# Design review: a minibinder against a DUF4249 domain-containing protein

The starting design was a 67-residue minibinder that laid its fourth strand alongside a strand of the target, a DUF4249 domain-containing protein from Bacteroidota. All structures and binding effects described here were computed, not measured.

Target sequence: MKKYLIPLLSLLFLSACEDVVEIDTPTEAPRLFVDGVIRIDAAMPSTTVSIKVGLTSSFFESTESAAGAEVIIRNESYTGTDVSDENFMVLSENFPGVYEGTKNTDFFTTGELQLTIGYDDQVYSATTSYVPAVPIDKLEQGDGSLFTGDEIEIVVAFTDAPERDDYYLFDFDFNEYLVTEDAFYQGQTFEFSYFYDDGVDSGREISISLIGVDHSLFNYMNQVIVQAGAEQGPFQTPSATVRGNIINITDPENIDGQNNFALGYFAVCQTYTKTITIE

Starting binder sequence: MKKKPKDLKVKKSEFEKFKFAGYNASYYKDGDDVYILLEPNGKDSGSAVLFKVTKEEFEKLYEKYKK

Predicted complex (target, then binder):
């Protein structure tokens, strides 16, 4: 009896050695991303904002919403019209991962704005200020072609403000973008052609937007355009190699916790949009 | 408008690639004018931006982004 206990313990020890666990190490941990580039018209008395919050999950499901977040915008400089017009807004989740709210436009255009997002026991923050722009001077269908001869030309013009070092982001519709800087238009009218290759038939409505951006957002957009390609656009989920302005403040004294930053960008940008129907 | 290349009759092969804001960018010099073509990243994409700058403006832009 006792001379068999050691072999039995060895068998039990071999069963305990089956605790060798296959560690399923994810190659890419999900990261929060924020589509928080707010396009605004300072001339409107009130502004409705929409912020999208999602997770990077490119392996299995490339689009995943971050439902159940707490999304708050605060402006410490804002003095409301009465006590109910607070210096903050809590955005409502109207669709999974889509957070919306309405406030007087002056809330967005004066002072500094702080975004705070609570999600999955993490707290994220970003700051921004309103960035002005200039209107679109011209939006016309041209008669030019590029290489194939069947392109649709749209001619765009604007006049840069000479007293500011302005940067602009153009949205050409169809998920295509251009960032510009003052180096080639300082204080002058700038005109360019955008050529639509296909899928743009007579009767189609095209929207082109001119968006004022600051230097930081300009630099961010430069990097994300390189990575996004034409079909994704700069407002899709970017790779983790392009960092926006959204930090993790859950534990501000833990530097390693700060590496769990969110992707995307928070900004408030004057936008001018013109539409044209293709002939 | 002198900034827009109306009636440009140039083959795509005559454009030269350069670094510009991470776009698929190329240029064509025609005297004191420089035409800048921006295309979507990837292969033979269709949609494009075309504009004209002066030679001086191009040289500033070229030097800024070549790093």

Residues numbered up to 67 below belong to the binder, and higher numbers to the target. Binder A48 and L50 formed backbone hydrogen bonds with target F195 and S193. Beside them, V49 and F51 met an aromatic patch comprising target F172, F184, F190, F192 and Y194. Binder F20 and L61 also covered F184, while Y23 and L38 lay against L178. K12, F15 and L37 gathered around F147 in a target loop, and the binder's helix reached E181 through K64 and Y65.

Each candidate was built on the best design so far, called the baseline.

## 1. P5→V

Adding P5→V to the binder was predicted to make little difference to binding. This loop proline had no consistent partner, whereas valine rested against target F147. The added nonpolar contact brought no evident benefit, and the baseline kept proline.

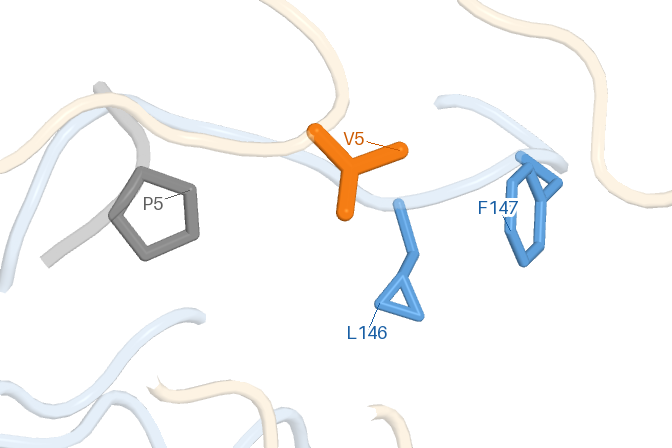
P5→V near target L146 and F147, with the old binder laid onto the new pose, the old side chain gray, the new one orange and target residues blue. These views use one predicted model apiece and draw its polar contacts as dashes; the text goes by what most predictions agree on, which may be fewer bonds.

## 2. V49→K and F51→Y

Predicted binding after V49→K and F51→Y was worse than that of the baseline. On the fourth strand, V49 had contacted target F172, F192 and Y194, and F51 had contacted F184, F190 and F192. The candidate could not be placed reliably, so its contacts were unknown. A charge and a hydroxyl may have been costly to bury among aromatic rings. Neither change was kept.

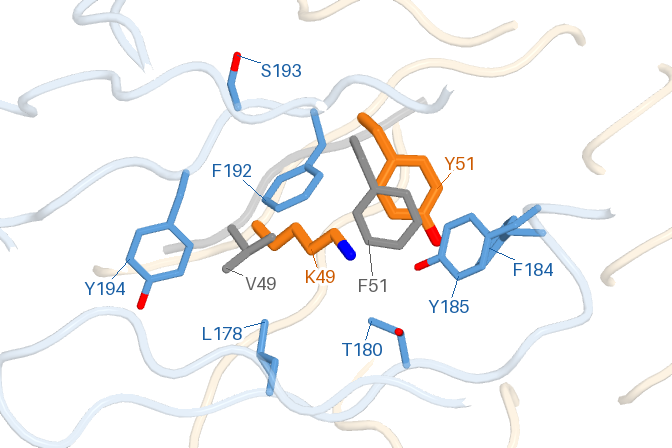
V49→K and F51→Y, with target residues including F184, F192 and Y194.

## 3. S45→D and L61→I

The changes were S45→D and L61→I, and the binder's modelled hold on the target became tighter. Loop residue 45 went from no regular contact to grazing target D197. In the helix, isoleucine gave up leucine's contact with F184 and only brushed A183 and Q186.

These light contacts did not explain the gain, which may have arisen nearby. Binder P40 now met L178 as Y23 left it, and N41 touched E176 and hydrogen-bonded to the Y177 backbone. Both changes entered the baseline, their separate contributions unresolved.

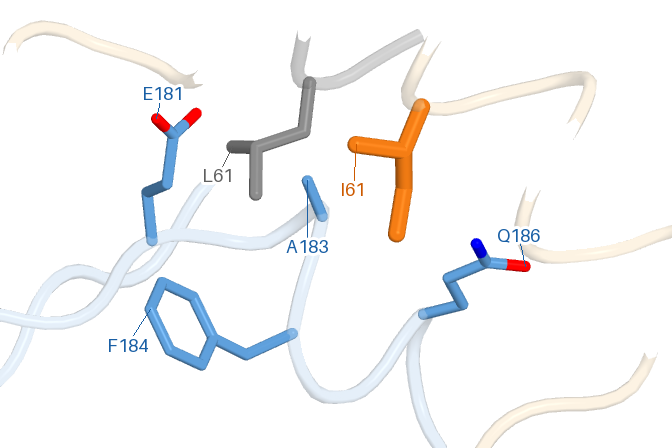
L61→I beside target E181, A183, F184 and Q186.

## 4. V10→M and S47→Y

Binding was computed for V10→M with S47→Y, which hurt it badly. Loop position 10 skimmed target F147 with either side chain. S47, also in a loop, had hydrogen-bonded to E176 and the D197 backbone while touching Y194. Tyrosine lay against E176 and Y194 without those bonds.

The binder shifted, and its A21 lost a backbone hydrogen bond to N222. The ring was plausibly too large for a polar site that suited serine, although methionine could have contributed. The pair was dropped.

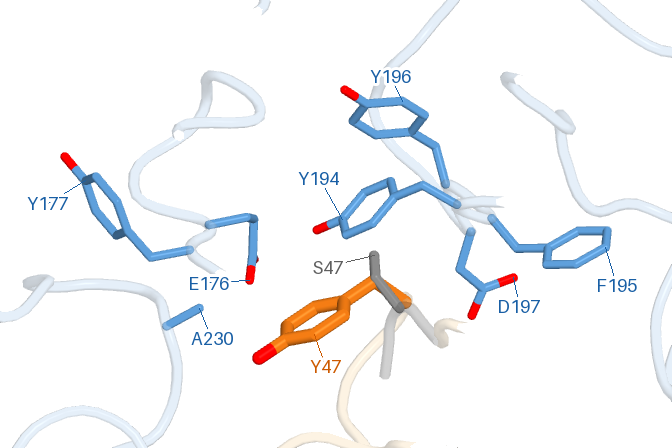
S47→Y among target residues including E176, Y194 and D197.

## 5. E57→P

In predicted binding, E57→P made the binder far inferior to the baseline. Glutamate had only grazed target Q186, while proline contacted F184 and F190. However, the pose moved, and binder A21 and Y23 lost their hydrogen bonds to N222 and the V179 backbone. Proline lacks the amide hydrogen that a helix uses, so distortion of the binder's helix may have outweighed the new packing. The baseline stood.

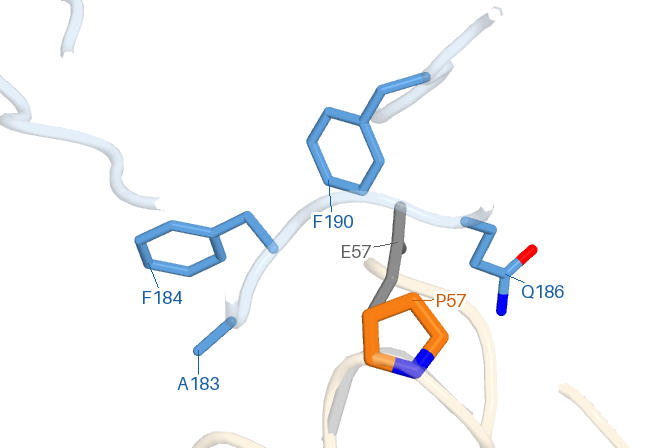
E57→P near target F184, Q186 and F190, with the old binder laid onto the new pose.

## 6. F20→H and L50→F

Against the target, the form with F20→H and L50→F was predicted to perform far worse than the baseline. On the first strand, F20 had covered target A183 and F184, but histidine found no lasting partner. Phenylalanine at 50 preserved leucine's backbone bond to S193 and its contact with F195.

The binder moved, and Y23 also left F184. Lost nonpolar cover there was a plausible cause, as was extra bulk on the pairing strand. Both changes were discarded.

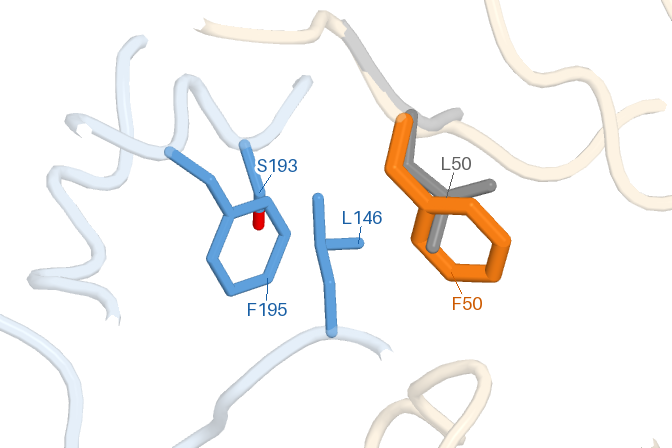
L50→F beside target L146, S193 and F195.

## 7. K4→T

Adding K4→T was predicted to make binding tighter. In the binder's N-terminal loop, lysine had formed a salt bridge with target D143. Threonine instead settled against G144 and S145 and hydrogen-bonded to the S145 backbone. Binder P5 moved from F195 to L146 and F147, and M1 gained a backbone hydrogen bond to E153.

The shorter polar side chain probably let the whole terminus lie closer along the target loop. Made alone, this change could be credited with the gain, and it joined the baseline.

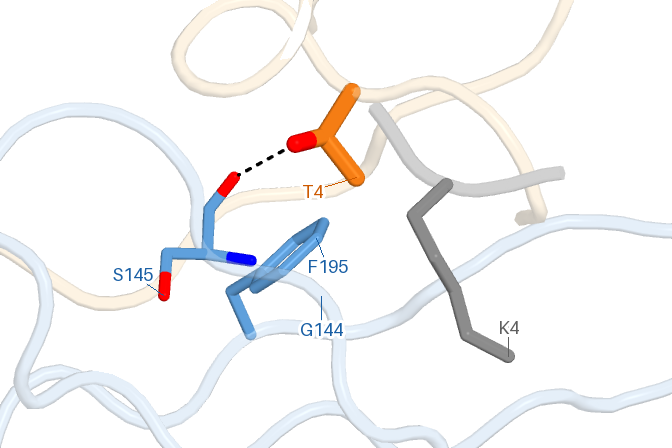
K4→T with target G144, S145 and F195, the old binder laid onto the new pose.

## 8. K64→A

Modelled binding after K64→A was worse than that of the baseline. The helix lysine had made only glancing contact with target E181, and alanine made no steady contact. The A21 bond to N222 also disappeared. Lysine may have supplied useful attraction to this acidic stretch even without its original salt bridge, and it was retained.

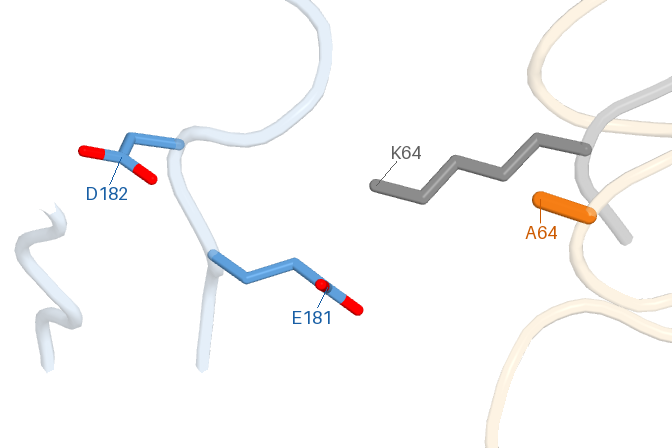
K64→A near target E181 and D182.

## 9. A21→L and K43→D

With A21→L and K43→D, both in loops, the binder's predicted hold became much looser. Leucine lost alanine's backbone bond to target N222 and merely brushed F184. Aspartate lost lysine's faint contact with G229.

The pose changed, and M1 and T4 gave up their hydrogen bonds to E153 and S145. Crowding at 21 or added negative charge facing an acidic target could have been responsible. Neither change went forward.

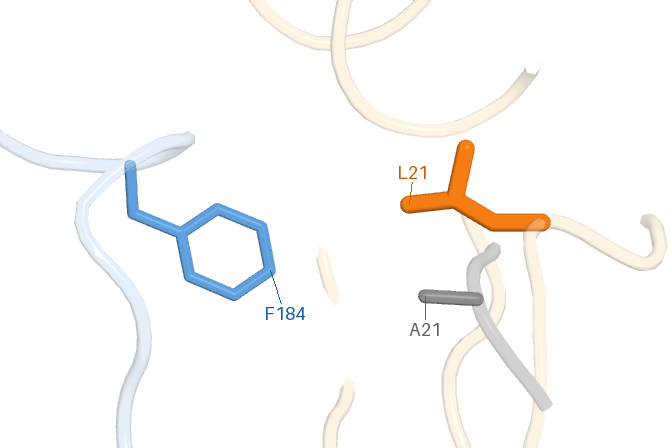
A21→L near target F184, with the old binder laid onto the new pose.

## 10. L38→I and P40→E

Binding was modelled for L38→I with P40→E, which weakened it. On the third strand, isoleucine kept leucine's contact with target F184. In the following loop, P40 had rested on L178, whereas glutamate touched A230 and came close to E176. Trading a nonpolar contact for neighbouring negative charges seemed the likelier cause, though it was not isolated. The baseline was unchanged.

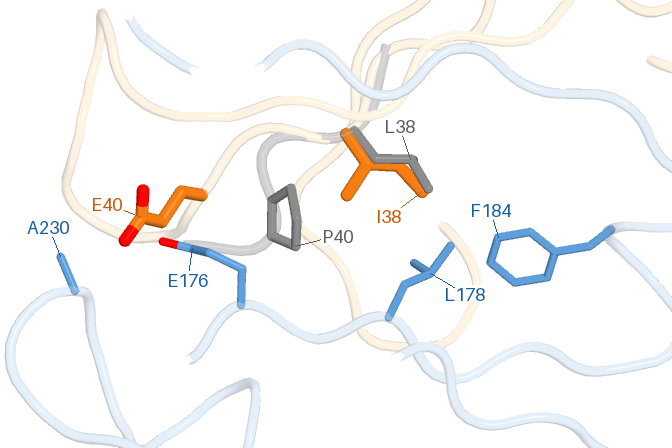
P40→E and L38→I with target E176, L178, F184 and A230, the old binder laid onto the new pose.

## 11. K12→Q and L38→F

In terms of expected binding, K12→Q with L38→F left the binder inferior to the baseline. Glutamine lay against target F147 as the loop lysine had, and phenylalanine added L178 to leucine's F184 contact. Those local contacts did not explain the decline. Farther off, M1 lost its bond to E153, and T4 and K6 lost packing against S145 and T148, suggesting a less well seated terminus. The pair was set aside.

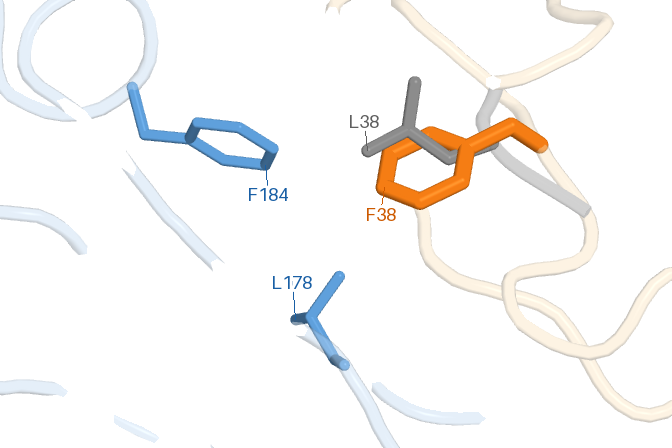
L38→F beside target L178 and F184.

## 12. T4→K and D45→S

The form carrying T4→K and D45→S performed far worse than the baseline in the predictions. Both changes restored starting residues. Lysine left target G144 and S145 for a salt bridge with E153 and contact with F195, while position 45 grazed D197 as before.

Binder M1 lost its bond to E153, and K6 withdrew from T148 and G149. In agreement with candidate 7, a salt bridge appeared a poor substitute for close contact along the loop, though serine may have added to the loss. T4 and D45 stayed.

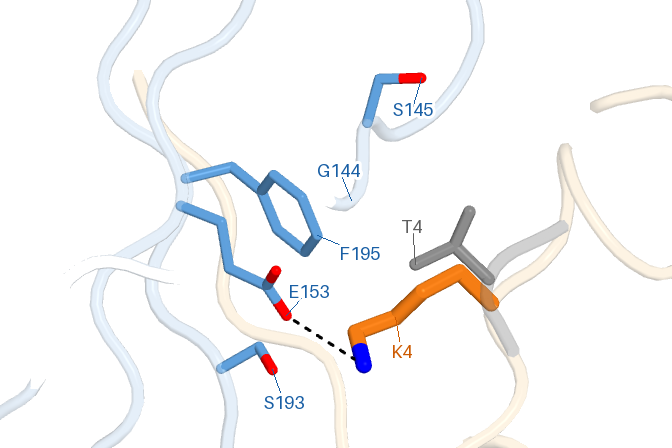
T4→K with target G144, S145, E153, S193 and F195.

## 13. L50→H and E57→R

Adding L50→H and E57→R was expected to make binding much weaker. Histidine kept the backbone bond to target S193 and the F195 contact but lost leucine's contact with L146. Where glutamate had skimmed Q186, arginine met A183 and F184 and hydrogen-bonded to the A183 backbone.

M1, T4 and K6 again lost contacts. Leucine may have helped seat the target loop by bridging L146 and F195, but arginine's share was unknown. Both changes were rejected.

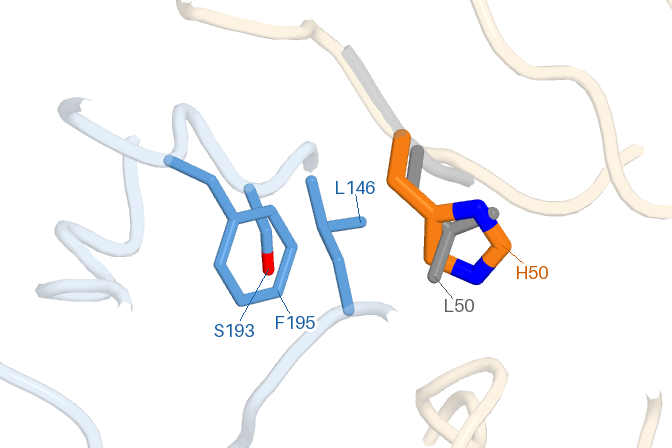
L50→H beside target L146, S193 and F195.

## 14. K6→R and S47→H

Computed binding after K6→R and S47→H was worse than that of the baseline. In the N-terminal loop, arginine preserved the backbone pairing with target L146 and bonded to the F147 backbone, but lost lysine's packing against F147 and T148.

Histidine touched F174, E176, Y194 and Y196, replacing serine's hydrogen bonds to E176 and D197 with a bond to Y194. As in candidate 4, a ring may have compensated poorly for serine's bonds. The baseline kept K6 and S47.

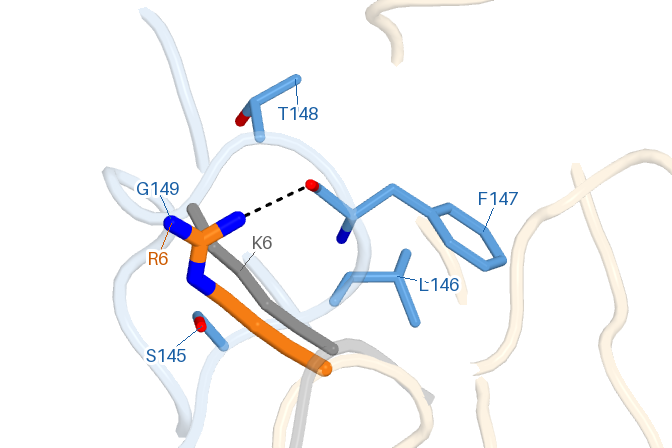
K6→R along target S145, L146, F147, T148 and G149.

## 15. F20→D and E57→K

The changes were F20→D and E57→K, and the predicted hold was looser. Aspartate abandoned phenylalanine's contacts with target A183 and F184. Lysine exchanged a light Q186 contact for a hydrogen bond to the F184 backbone. Elsewhere, A21 and Y23 lost their bonds to N222 and V179, and binder D45 approached the like-charged E176.

Together with candidate 6, this suggested that position 20 favored a nonpolar side chain, though neither candidate isolated it. Neither change was adopted.

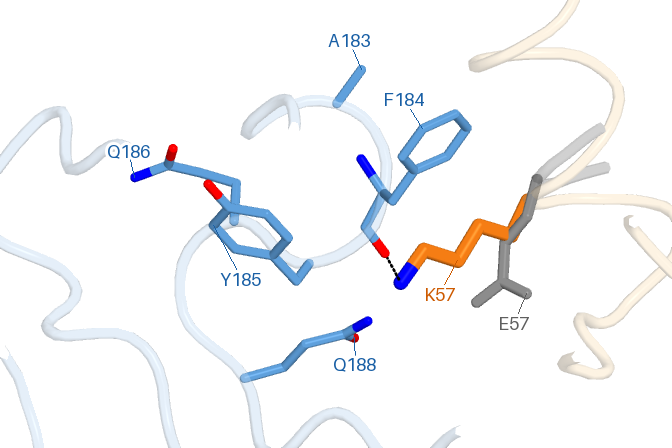
E57→K near target residues including A183, F184 and Q186.

## 16. E39→Y and E57→D

Binding was computed for E39→Y with E57→D, which helped it. The loop glutamate at 39 had no regular partner, while tyrosine lightly touched target L146 and F147. Aspartate at 57 grazed Q186 just as glutamate had.

Binder A21 settled against E181 and F184 while losing its N222 bond, and Y23 shifted its packing from V179 to L178. Better cover of nonpolar surface may have helped, but the direct contacts were too slight to settle the cause. Both changes joined the baseline.

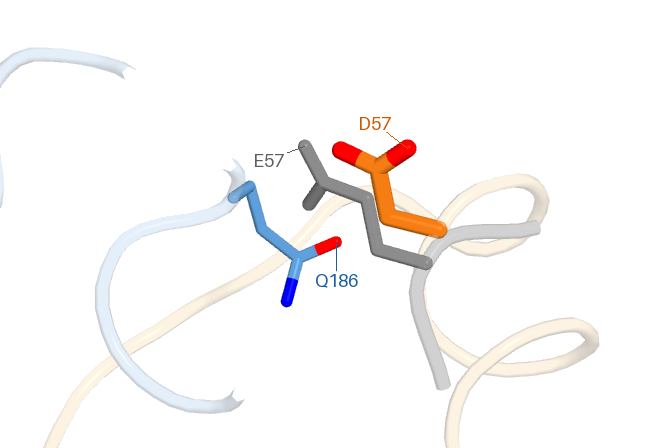
E57→D beside target Q186.

## 17. P40→A and A48→K

For predicted binding, P40→A with A48→K made the binder inferior to the baseline. Alanine at 40 contacted target Y194 instead of L178. On the fourth strand, lysine kept alanine's backbone bond to F195 and reached L146.

M1 lost its bonds to E153 and S193, and K6 its bond to the T148 backbone. The long lysine may have crowded the terminus, or the loop may have missed proline's rigidity. The pair was not kept.

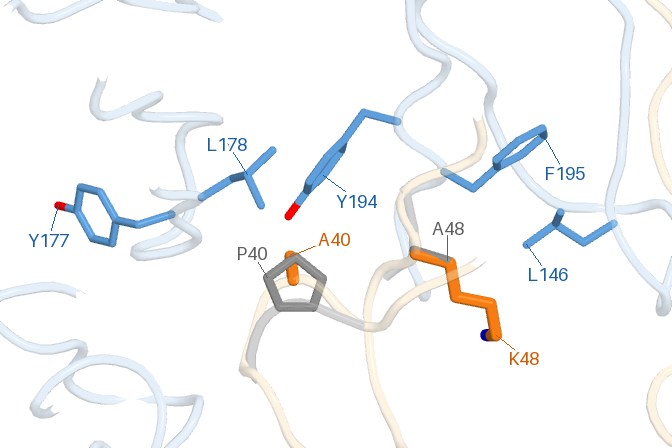
A48→K and P40→A with target residues including L146, L178, Y194 and F195.

## The resulting design

Candidate 16 was the best overall, carrying K4→T, E39→Y, S45→D, E57→D and L61→I. Its predicted binding was far better than that of the starting design, and its interface was modelled with confidence.

Final binder sequence: MKKTPKDLKVKKSEFEKFKFAGYNASYYKDGDDVYILLYPNGKDDGSAVLFKVTKEDFEKIYEKYKK

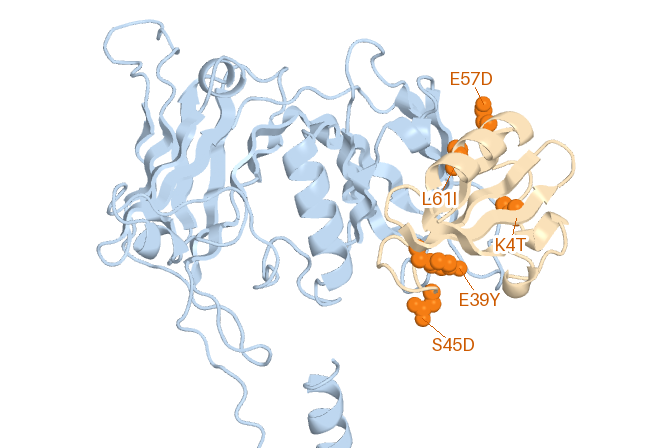
The whole final complex, with the target pale blue, the binder pale orange and side chains that differ from the start as orange spheres.

## What the target favored

The predictions favored a binder strand paired with target S193 and F195, with a small alanine at 48, leucine at 50, and nonpolar V49 and F51 facing the aromatic patch. F20, A21, Y23, L38 and P40 supplied largely nonpolar cover around target F184 and L178. A small hydrogen-bonding serine at 47 suited the site by E176 and D197.

The clearest single gain came from threonine at 4, whose short polar side chain accompanied a terminus lying along target G144 to G149. K6 paired with that loop's backbone, while P5, K12, F15 and L37 surrounded F147.

Single changes argued against proline at helix position 57 and against replacing K64 with alanine. Paired changes argued, less directly, against polar or charged replacements at 20 and 49 to 51, rings at 47, more bulk at 21, 38, 48 or 50, and an acid at 40 beside E176. New local contacts often accompanied weaker predicted binding when the pose shifted or the N-terminus lost contacts, so the predictions favored changes that kept both the strand and the terminus seated.